# Reading an antibody interface on NirD

An asparagine on a strand of NirD offers a binder both a side-chain amide and a stretch of backbone for hydrogen bonding. Nearby lie a nonpolar patch and loops bearing histidines and an aspartate. NirD is the small subunit of a bacterial nitrite reductase, and our binder is an antibody Fv.

Target: MNVTTDNWMKVAAVADVPPLSGRVVRTKNGEIALFHAGDGNFYAIDNTCPHKGGPLSEGIVHDCRVTCPLHNWVLNLKTGEAQAPDEGKVATYQVKVEDGVVYLKLGGA

Starting design: VH: QVQLQESGPGLVKPSETLSLTCTVSGGYDPSIVFNLTWIRQSPGKGLEWIGHIFNVGKPFYNPSLKSRLTISIDTSKTQFSLKLSSVTAADTAIYYCVRDVAGSRPEIWGQGTMVTVSS VL: DIQMTQSPSSLSASVGDRVTITCQASQDISNALNWYQQKPGKAPKLLIYDATKLQTGVPSRFSGSGSGTDFTFTISSLQPEDIATYFCQHLSLFPIAFGGGTKVEIK

Predicted complex (target, then binder):
Amino acid sequence: MNVTTDNWMKVAAVADVPPLSGRVVRTKNGEIALFHAGDGNFYAIDNTCPHKGGPLSEGIVHDCRVTCPLHNWVLNLKTGEAQAPDEGKVATYQVKVEDGVVYLKLGGA
Amino acid sequence: QVQLQESGPGLVKPSETLSLTCTVSGGYDPSIVFNLTWIRQSPGKGLEWIGHIFNVGKPFYNPSLKSRLTISIDTSKTQFSLKLSSVTAADTAIYYCVRDVAGSRPEIWGQGTMVTVSS
Amino acid sequence: DIQMTQSPSSLSASVGDRVTITCQASQDISNALNWYQQKPGKAPKLLIYDATKLQTGVPSRFSGSGSGTDFTFTISSLQPEDIATYFCQHLSLFPIAFGGGTKVEIK
């Protein structure tokens, strides 16, 4: 059952996403970056850095932030906002973990 | 004050491996994410991005060089290396290392080191 | 890969002149473009980032404009210390690439 679960999509096992790492989730509407952050929680944001480039899923996760590997922009994983002096924001997505499985809610920002 | 110094042999024979080190001196903060970038400059190709590595050890390479290229960091996070195998005259250039702290400006450049590939 | 075409390759101008240098990207790079100054025997120095933003400590006579594929760098009033080679650089995709450079001289 996939569509009837309030648009929650199974995207990974917790064991497959080590702390301070990221994964790409490919959807029909684009790529989403999923992160296991320094606080132990999971966060999801659009995979494309606001500067129109650089896959954020390949970035450096530190605390609850990710550094874009191409531009060195630092993005807040909770809000999707770029850290000053950079300006920009990426969409964020709801994430939940149940029974060691990570789920992603589509259609959010 | 953070300072960068490139070091390595000035002359490398064709088909051998070019090996350079960038030494980072100055303050250390383990909470800072930074990268070190290798850029070279030659009369024939101008400025060329070789690749960069983050202090956590994750490298990103120019695809045109990737098959011959290794960028690495030592355990103390103060020495960064560039190895480029099977060199030719086209690899003759001034090699620079550049340090960026994530979410910060300005860039810090080393002075550059000249490498000549010649018999 | 994205190619950067920079023109002119060299120019001569008088002190006080307005100097204009252009870069064209082979595809849309939005505003992911930097401008660098390199004086003889020195490493490049960042002047302009995000196509239009002045780096801290850079004199206001330097400016950048453009978005997409066409970019312009301007020195509003050329000074003797501005003799250098200027480069654009895109940061839109890997690999990062530079323009061929523009050598600026005083006539």

Every structure here, and every rise or fall in affinity, comes from computation rather than measurement. Binder residues carry HC (heavy chain) or LC (light chain), and unprefixed residues belong to the target. Numbering is sequential along each chain and follows no antibody scheme. Each variant is built on the running best, initially the starting design.

## The loops around His71 and Asn72

Predicted affinity after HC G103P with LC L91D/S92D decreases relative to the running best. HC Gly103, in CDR-H3, forms a backbone-to-backbone hydrogen bond with Asn72. In CDR-L3, the backbone of LC Leu91 bonds to His71, while LC Ser92 only skims the target. The variant has no reliable pose, so its contacts are unknown. Proline restricts the backbone and lacks an amide hydrogen, and adjacent aspartates are costly to shield from water; either could contribute.

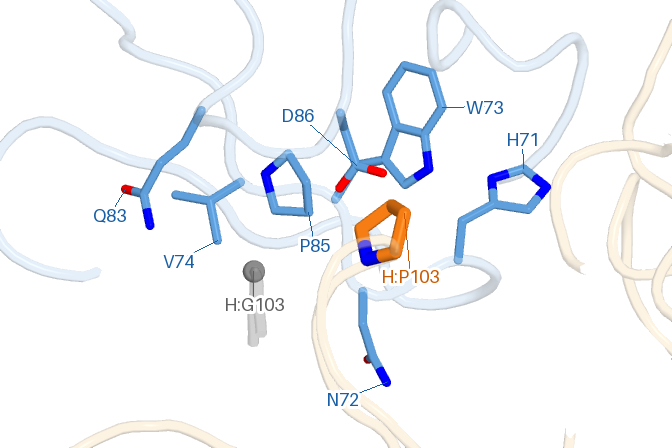
HC G103P near His71, Asn72 and Asp86, laid onto the earlier design's pose, with the old side chain gray, the new one orange and target residues blue. Throughout, dashed lines are the polar contacts of just the one model drawn; the discussion ignores those that don't recur across predictions.

The HC N35E/F54L, LC L93S variant is predicted to bind much less tightly than the running best. HC Asn35, in CDR-H1, hydrogen-bonds to Asn72, and HC Phe54, in CDR-H2, lies against Ile60, Thr67 and Pro69. LC Leu93 merely grazes Leu70. No convincing complex emerges. Glutamate adds length and charge at a polar contact, and leucine gives up a flat ring, but their effects cannot be separated.

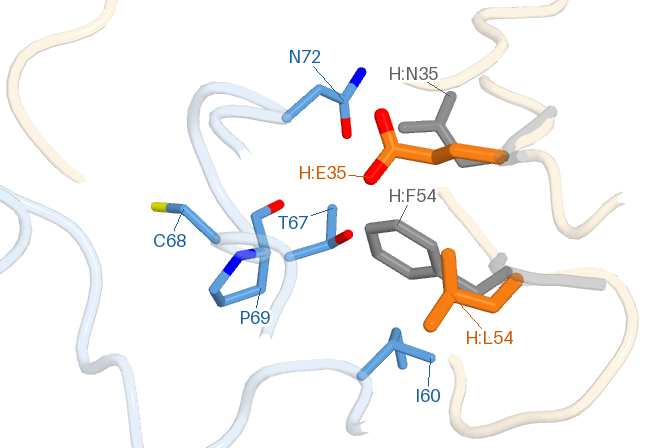
HC F54L and N35E near Ile60, Pro69 and Asn72, laid onto the earlier design's pose.

Variant HC G103N brings a large predicted loss. The backbone bond to Asn72 could in principle survive a new side chain, yet the binding mode becomes uncertain. In this sequence context the loop may depend on glycine's small size or flexibility.

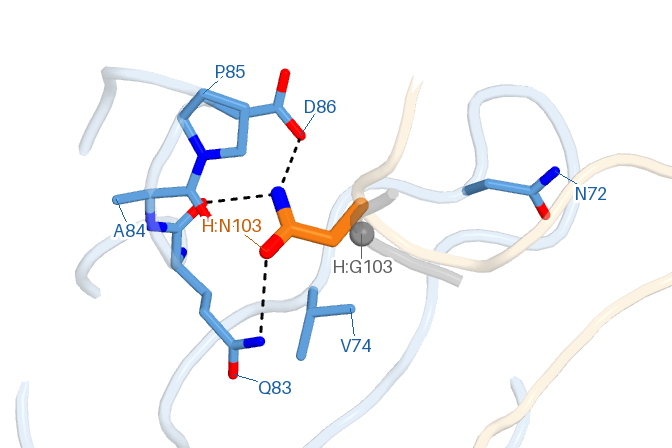
HC G103N with Asn72, Val74, Gln83 and Asp86.

With HC N35T, predicted affinity falls sharply. Threonine can still hydrogen-bond, but it is shorter than asparagine and branches close to the backbone, so it may not reach Asn72. There is no dependable pose to confirm this, although the lone swap shows that the position matters.

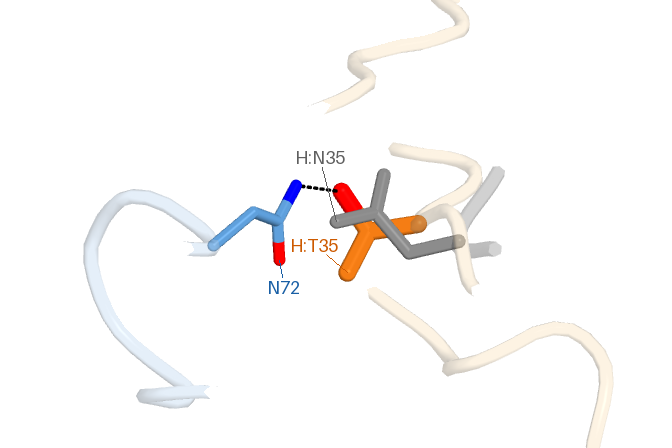
HC N35T beside Asn72.

## The edges of the site, from Glu58 to Asp86

Taken alone, HC K58N is expected to weaken binding greatly. This CDR-H2 lysine hydrogen-bonds to the backbone of Glu58 and rests against Ile60, uses that suit a long hydrocarbon stem with a polar tip. Asparagine is probably too short to do both, and the variant cannot be placed with confidence.

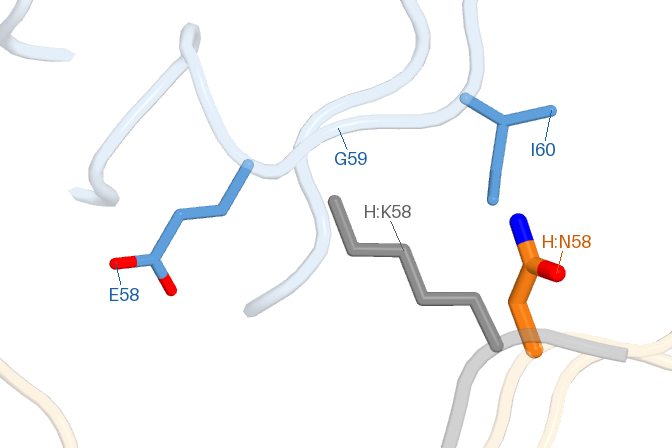
HC K58N near Glu58, Gly59 and Ile60.

Variant HC R105K with LC L91A/F94H gives a steep predicted loss. HC Arg105 forms a salt bridge with Asp86, LC Leu91 holds His71 through its backbone, and LC Phe94 covers Pro69 and Leu70. Lysine keeps the charge but not arginine's broad bonding group, alanine removes bulk, and histidine puts a polar ring on a nonpolar surface. With no settled pose, each remains a suspect.

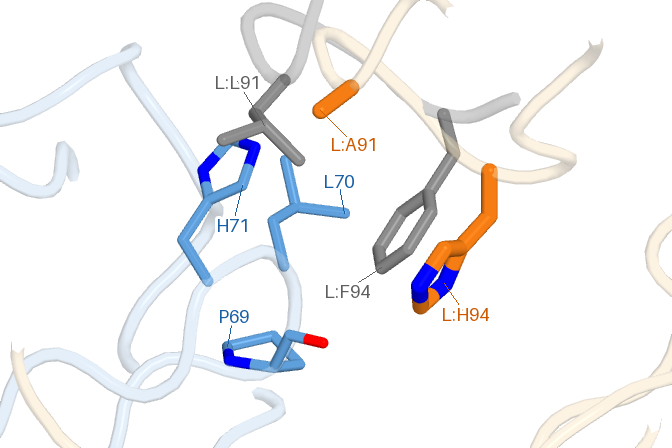
LC F94H and L91A near Pro69, Leu70 and His71.

## CDR-H2 and CDR-H3 on either side of Asn72

Following HC F54Y/G103N with LC L93Q, predicted affinity increases greatly, and this becomes the running best. HC Tyr54 keeps the ring against Ile60 and Pro69, trades packing on Thr67 for Asn72, and adds hydrogen bonds to Asn72 and the backbone of Cys68 and Pro69. Its hydroxyl suits a place where nonpolar surface meets polar groups.

HC Asn103 retains the backbone bond to Asn72 and now lies against Val74 and Gln83. It also hydrogen-bonds to Gln83, Asp86 and the backbone of Gln83 and Ala84. LC Gln93, like the leucine before it, scarcely meets Leu70. Recall that HC G103N fares badly alone. Perhaps the tyrosine steadies a pose in which the asparagine finds partners, but the gain belongs to the combination.

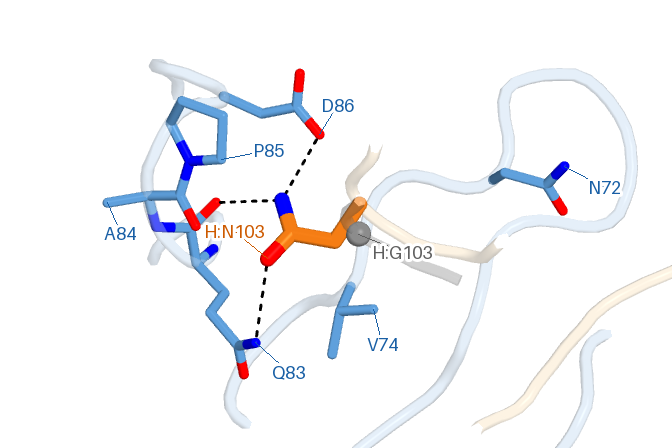
HC G103N among Asn72, Val74, Gln83, Ala84 and Asp86.

The HC Y54K/V56M/N103K variant is expected to bind far more weakly than the running best. Flexible cations replace both the ring on Ile60 and Pro69 and the compact amide by Gln83, while methionine lengthens HC Val56, another neighbour of Ile60. No trustworthy pose results. Even with Asp86 nearby, positive charge seems a poor substitute for fit.

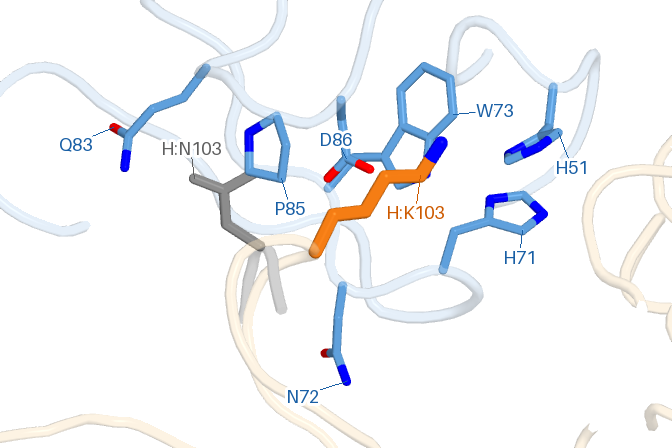
HC N103K near Asn72, Gln83 and Asp86, laid onto the earlier design's pose.

Variant HC P59A yields a predicted gain and is carried forward. Neither proline nor alanine touches the target consistently, so contacts do not explain the result. Freeing the backbone between HC Lys58 and HC Phe60, both at the interface, may help CDR-H2 settle.

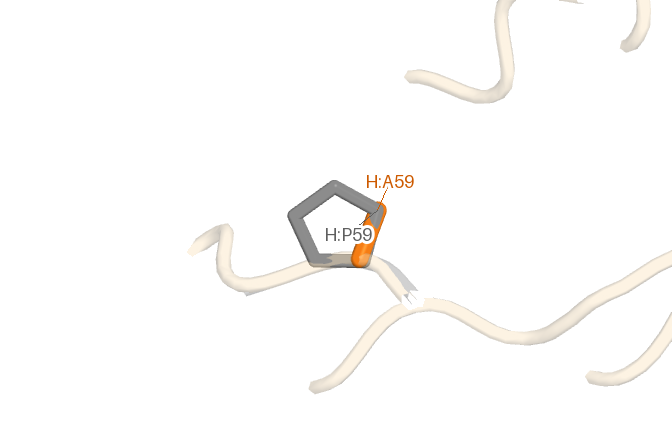
HC P59A, with no target residue close enough to be drawn.

## The Ile60 and Pro69 patch and its neighbours

Modelled affinity after HC Y54E/D100G/V101I decreases markedly. Glutamate puts a charge where the tyrosine ring meets Ile60 and Pro69. Glycine removes the side chain of HC Asp100, which hydrogen-bonds to Asn72, and isoleucine enlarges HC Val101, which only brushes that residue. The pose is unresolved, leaving the blame unassigned.

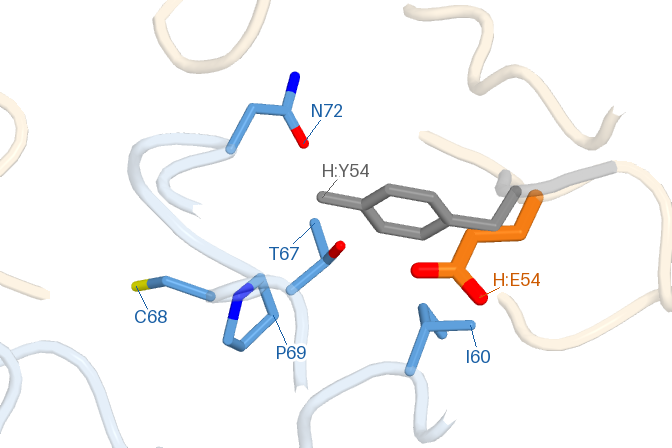
HC Y54E near Ile60, Pro69 and Asn72, laid onto the earlier design's pose.

The HC Y54K, LC S30E/L91R variant is predicted to bind much less tightly. Charges replace the tyrosine, a CDR-L1 serine now at the fringe of His51, and the leucine whose backbone bonds to His71. Again no credible complex forms, consistent with the patch preferring a ring, though the LC swaps may contribute.

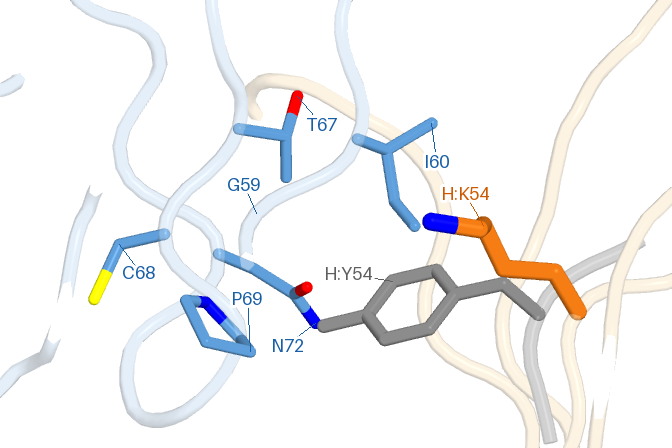
HC Y54K near Ile60, Thr67 and Pro69, laid onto the earlier design's pose.

For HC N35Q/Y54D with LC L91K, the prediction is a large loss. The first two swaps alter partners of Asn72: glutamine pushes the amide farther out, and aspartate can hardly span the tyrosine's distance or cover Pro69. Lysine adds charge beside His71. These remain inferences, since the binder's position is uncertain.

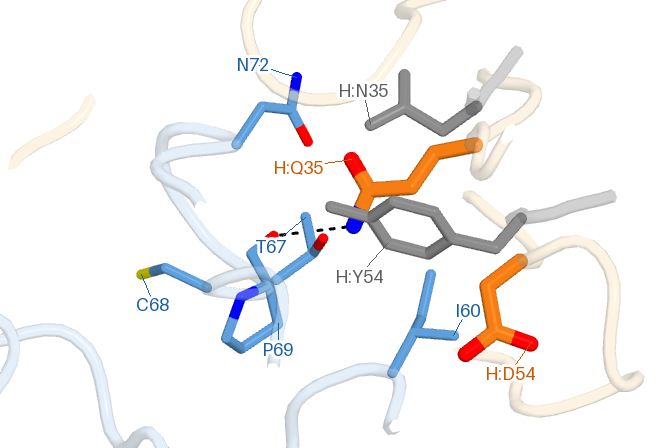
HC Y54D and N35Q near Ile60, Pro69 and Asn72.

Computed affinity following HC N35Q/V101Q with LC Q93Y drops steeply, and no firm pose is found. HC Val101 and LC Gln93 make only glancing contact, with Asn72 and Leu70 respectively, so larger residues could crowd them. HC Asn35 has a defined hydrogen bond to lose, and the result fits a need for its exact length.

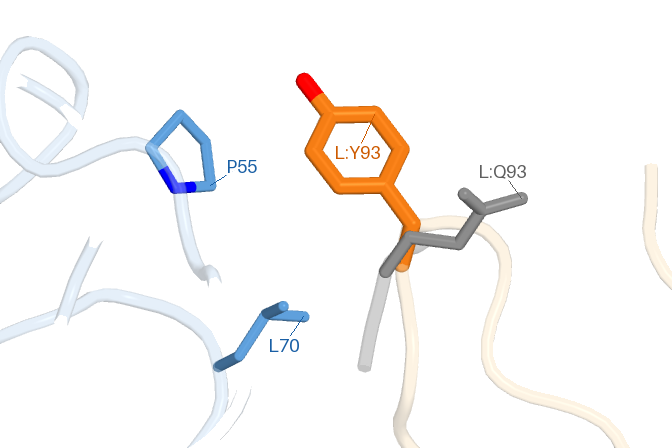
LC Q93Y near Pro55 and Leu70.

## CDR-H1, CDR-H3 and the rim

The HC Y28F/D100G/S104T variant is predicted to bind more tightly, and it becomes the running best. HC positions 28 and 104 have no lasting target contact before or after. HC Gly100 only grazes Asn72, giving up the aspartate's hydrogen bond, and HC Tyr54 loses its bond to the Cys68 backbone. Contacts therefore do not account for the gain, which might reflect loop shape or the removal of a partly buried charge. The HC Asp100 bond is evidently dispensable here.

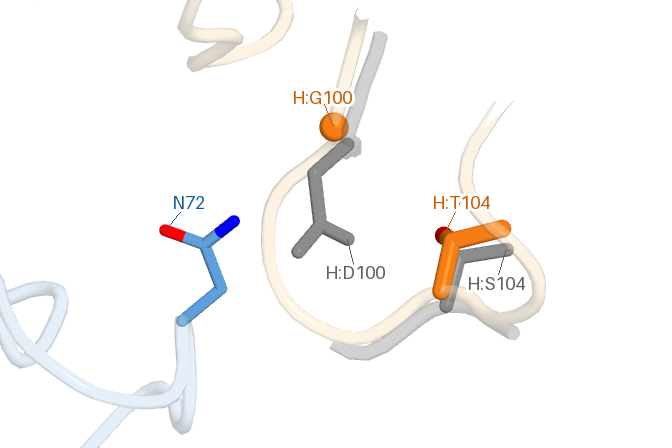
HC D100G and S104T, shown with Asn72.

Variant HC Y54H/V101I with LC N31L shows a large predicted loss and no well-defined pose. Histidine is aromatic, but smaller and more polar than tyrosine, and may be unable to cover Ile60 and Pro69 while reaching Asn72. The other swaps add nonpolar bulk at faint contacts with Asn72 and His51.

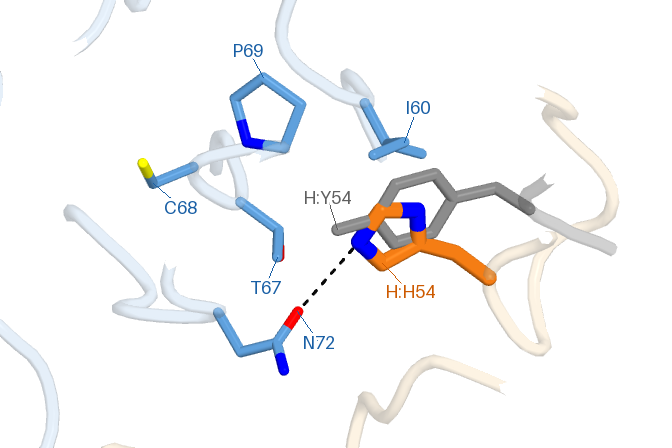
HC Y54H near Ile60, Pro69 and Asn72.

After HC V33I/R105Y with LC L91R, predicted affinity decreases greatly. This time there is a pose to read. HC Ile33 packs against Ile60, His62 and Thr67, as valine does. LC Arg91 keeps the backbone bond to His71 and adds a bond to the Leu70 backbone. HC Tyr105, however, forfeits the Asp86 salt bridge and makes no steady contact.

CDR-H3 also appears to shift. HC Ala102 leaves Thr67, and HC Asn103 loses both Val74 and its backbone bond to Asn72. New packing by HC Asn103 on Asp86 and HC Thr104 on Pro85 does not compensate, nor does the restored bond from HC Tyr54 to Cys68. The salt bridge plausibly anchors the loop, although its loss is not tested alone.

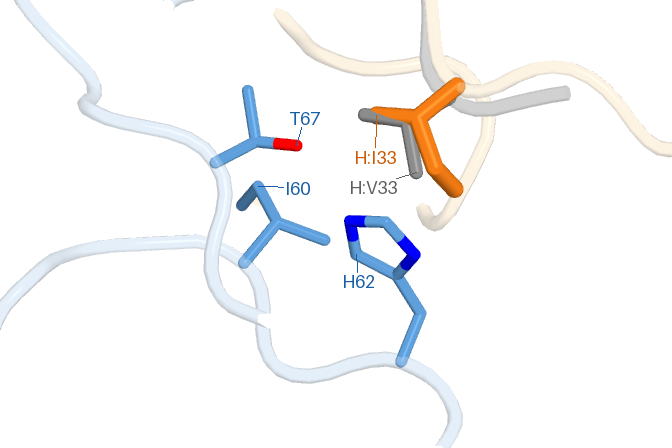
HC V33I against Ile60, His62 and Thr67.

The HC H52W/A102I, LC S92W variant is expected to bind far less tightly. HC His52 hydrogen-bonds to the Pro69 backbone, HC Ala102 sits against Thr67, and LC Ser92 lightly touches Lys52, Gly53, Gly54 and Leu70. Every replacement is bulkier, so crowding is a reasonable guess, but the model offers no secure pose.

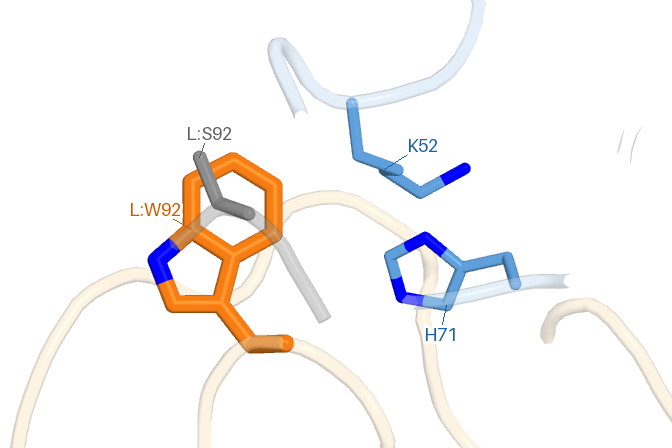
LC S92W near Lys52 and His71.

## The whole interface

The best design overall carries HC Y28F/F54Y/P59A/D100G/G103N/S104T and LC L93Q. Its interface is confidently modelled, and its predicted binding is far better than that of the start.

Final design: VH: QVQLQESGPGLVKPSETLSLTCTVSGGFDPSIVFNLTWIRQSPGKGLEWIGHIYNVGKAFYNPSLKSRLTISIDTSKTQFSLKLSSVTAADTAIYYCVRGVANTRPEIWGQGTMVTVSS VL: DIQMTQSPSSLSASVGDRVTITCQASQDISNALNWYQQKPGKAPKLLIYDATKLQTGVPSRFSGSGSGTDFTFTISSLQPEDIATYFCQHLSQFPIAFGGGTKVEIK

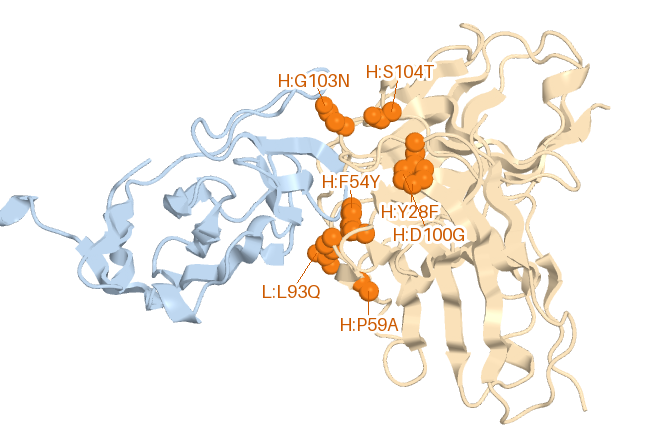
The whole final complex, with the target pale blue, the binder pale orange and side chains that differ from the start as orange spheres.

The predictions favor surrounding Asn72 with neutral hydrogen-bonding partners: asparagine at HC 35, tyrosine at HC 54 and the backbone of HC 103. Asparagine at HC 103 extends the interface to Gln83 and Asp86, but is favored only in company with HC Tyr54 and LC Gln93. Long, positive side chains suit the edges, with HC Lys58 reaching the Glu58 backbone and HC Arg105 pairing with Asp86.

The surface from Ile60 to Leu70 is best served by rings at HC 54, HC 60 and LC 94, alongside compact nonpolar residues at HC 33, 56 and 102. HC His52, LC Asp50 and the LC Leu91 backbone supply bonds to the Pro69 backbone, His51 and His71, respectively. Away from direct contact, alanine is preferred to proline at HC 59.

The clearest things to avoid are threonine at HC 35 and asparagine at HC 58. On the weaker evidence of combined swaps, the predictions also disfavor charge at HC 54 or LC 91, replacement of HC Arg105, and extra bulk where the fit is already close.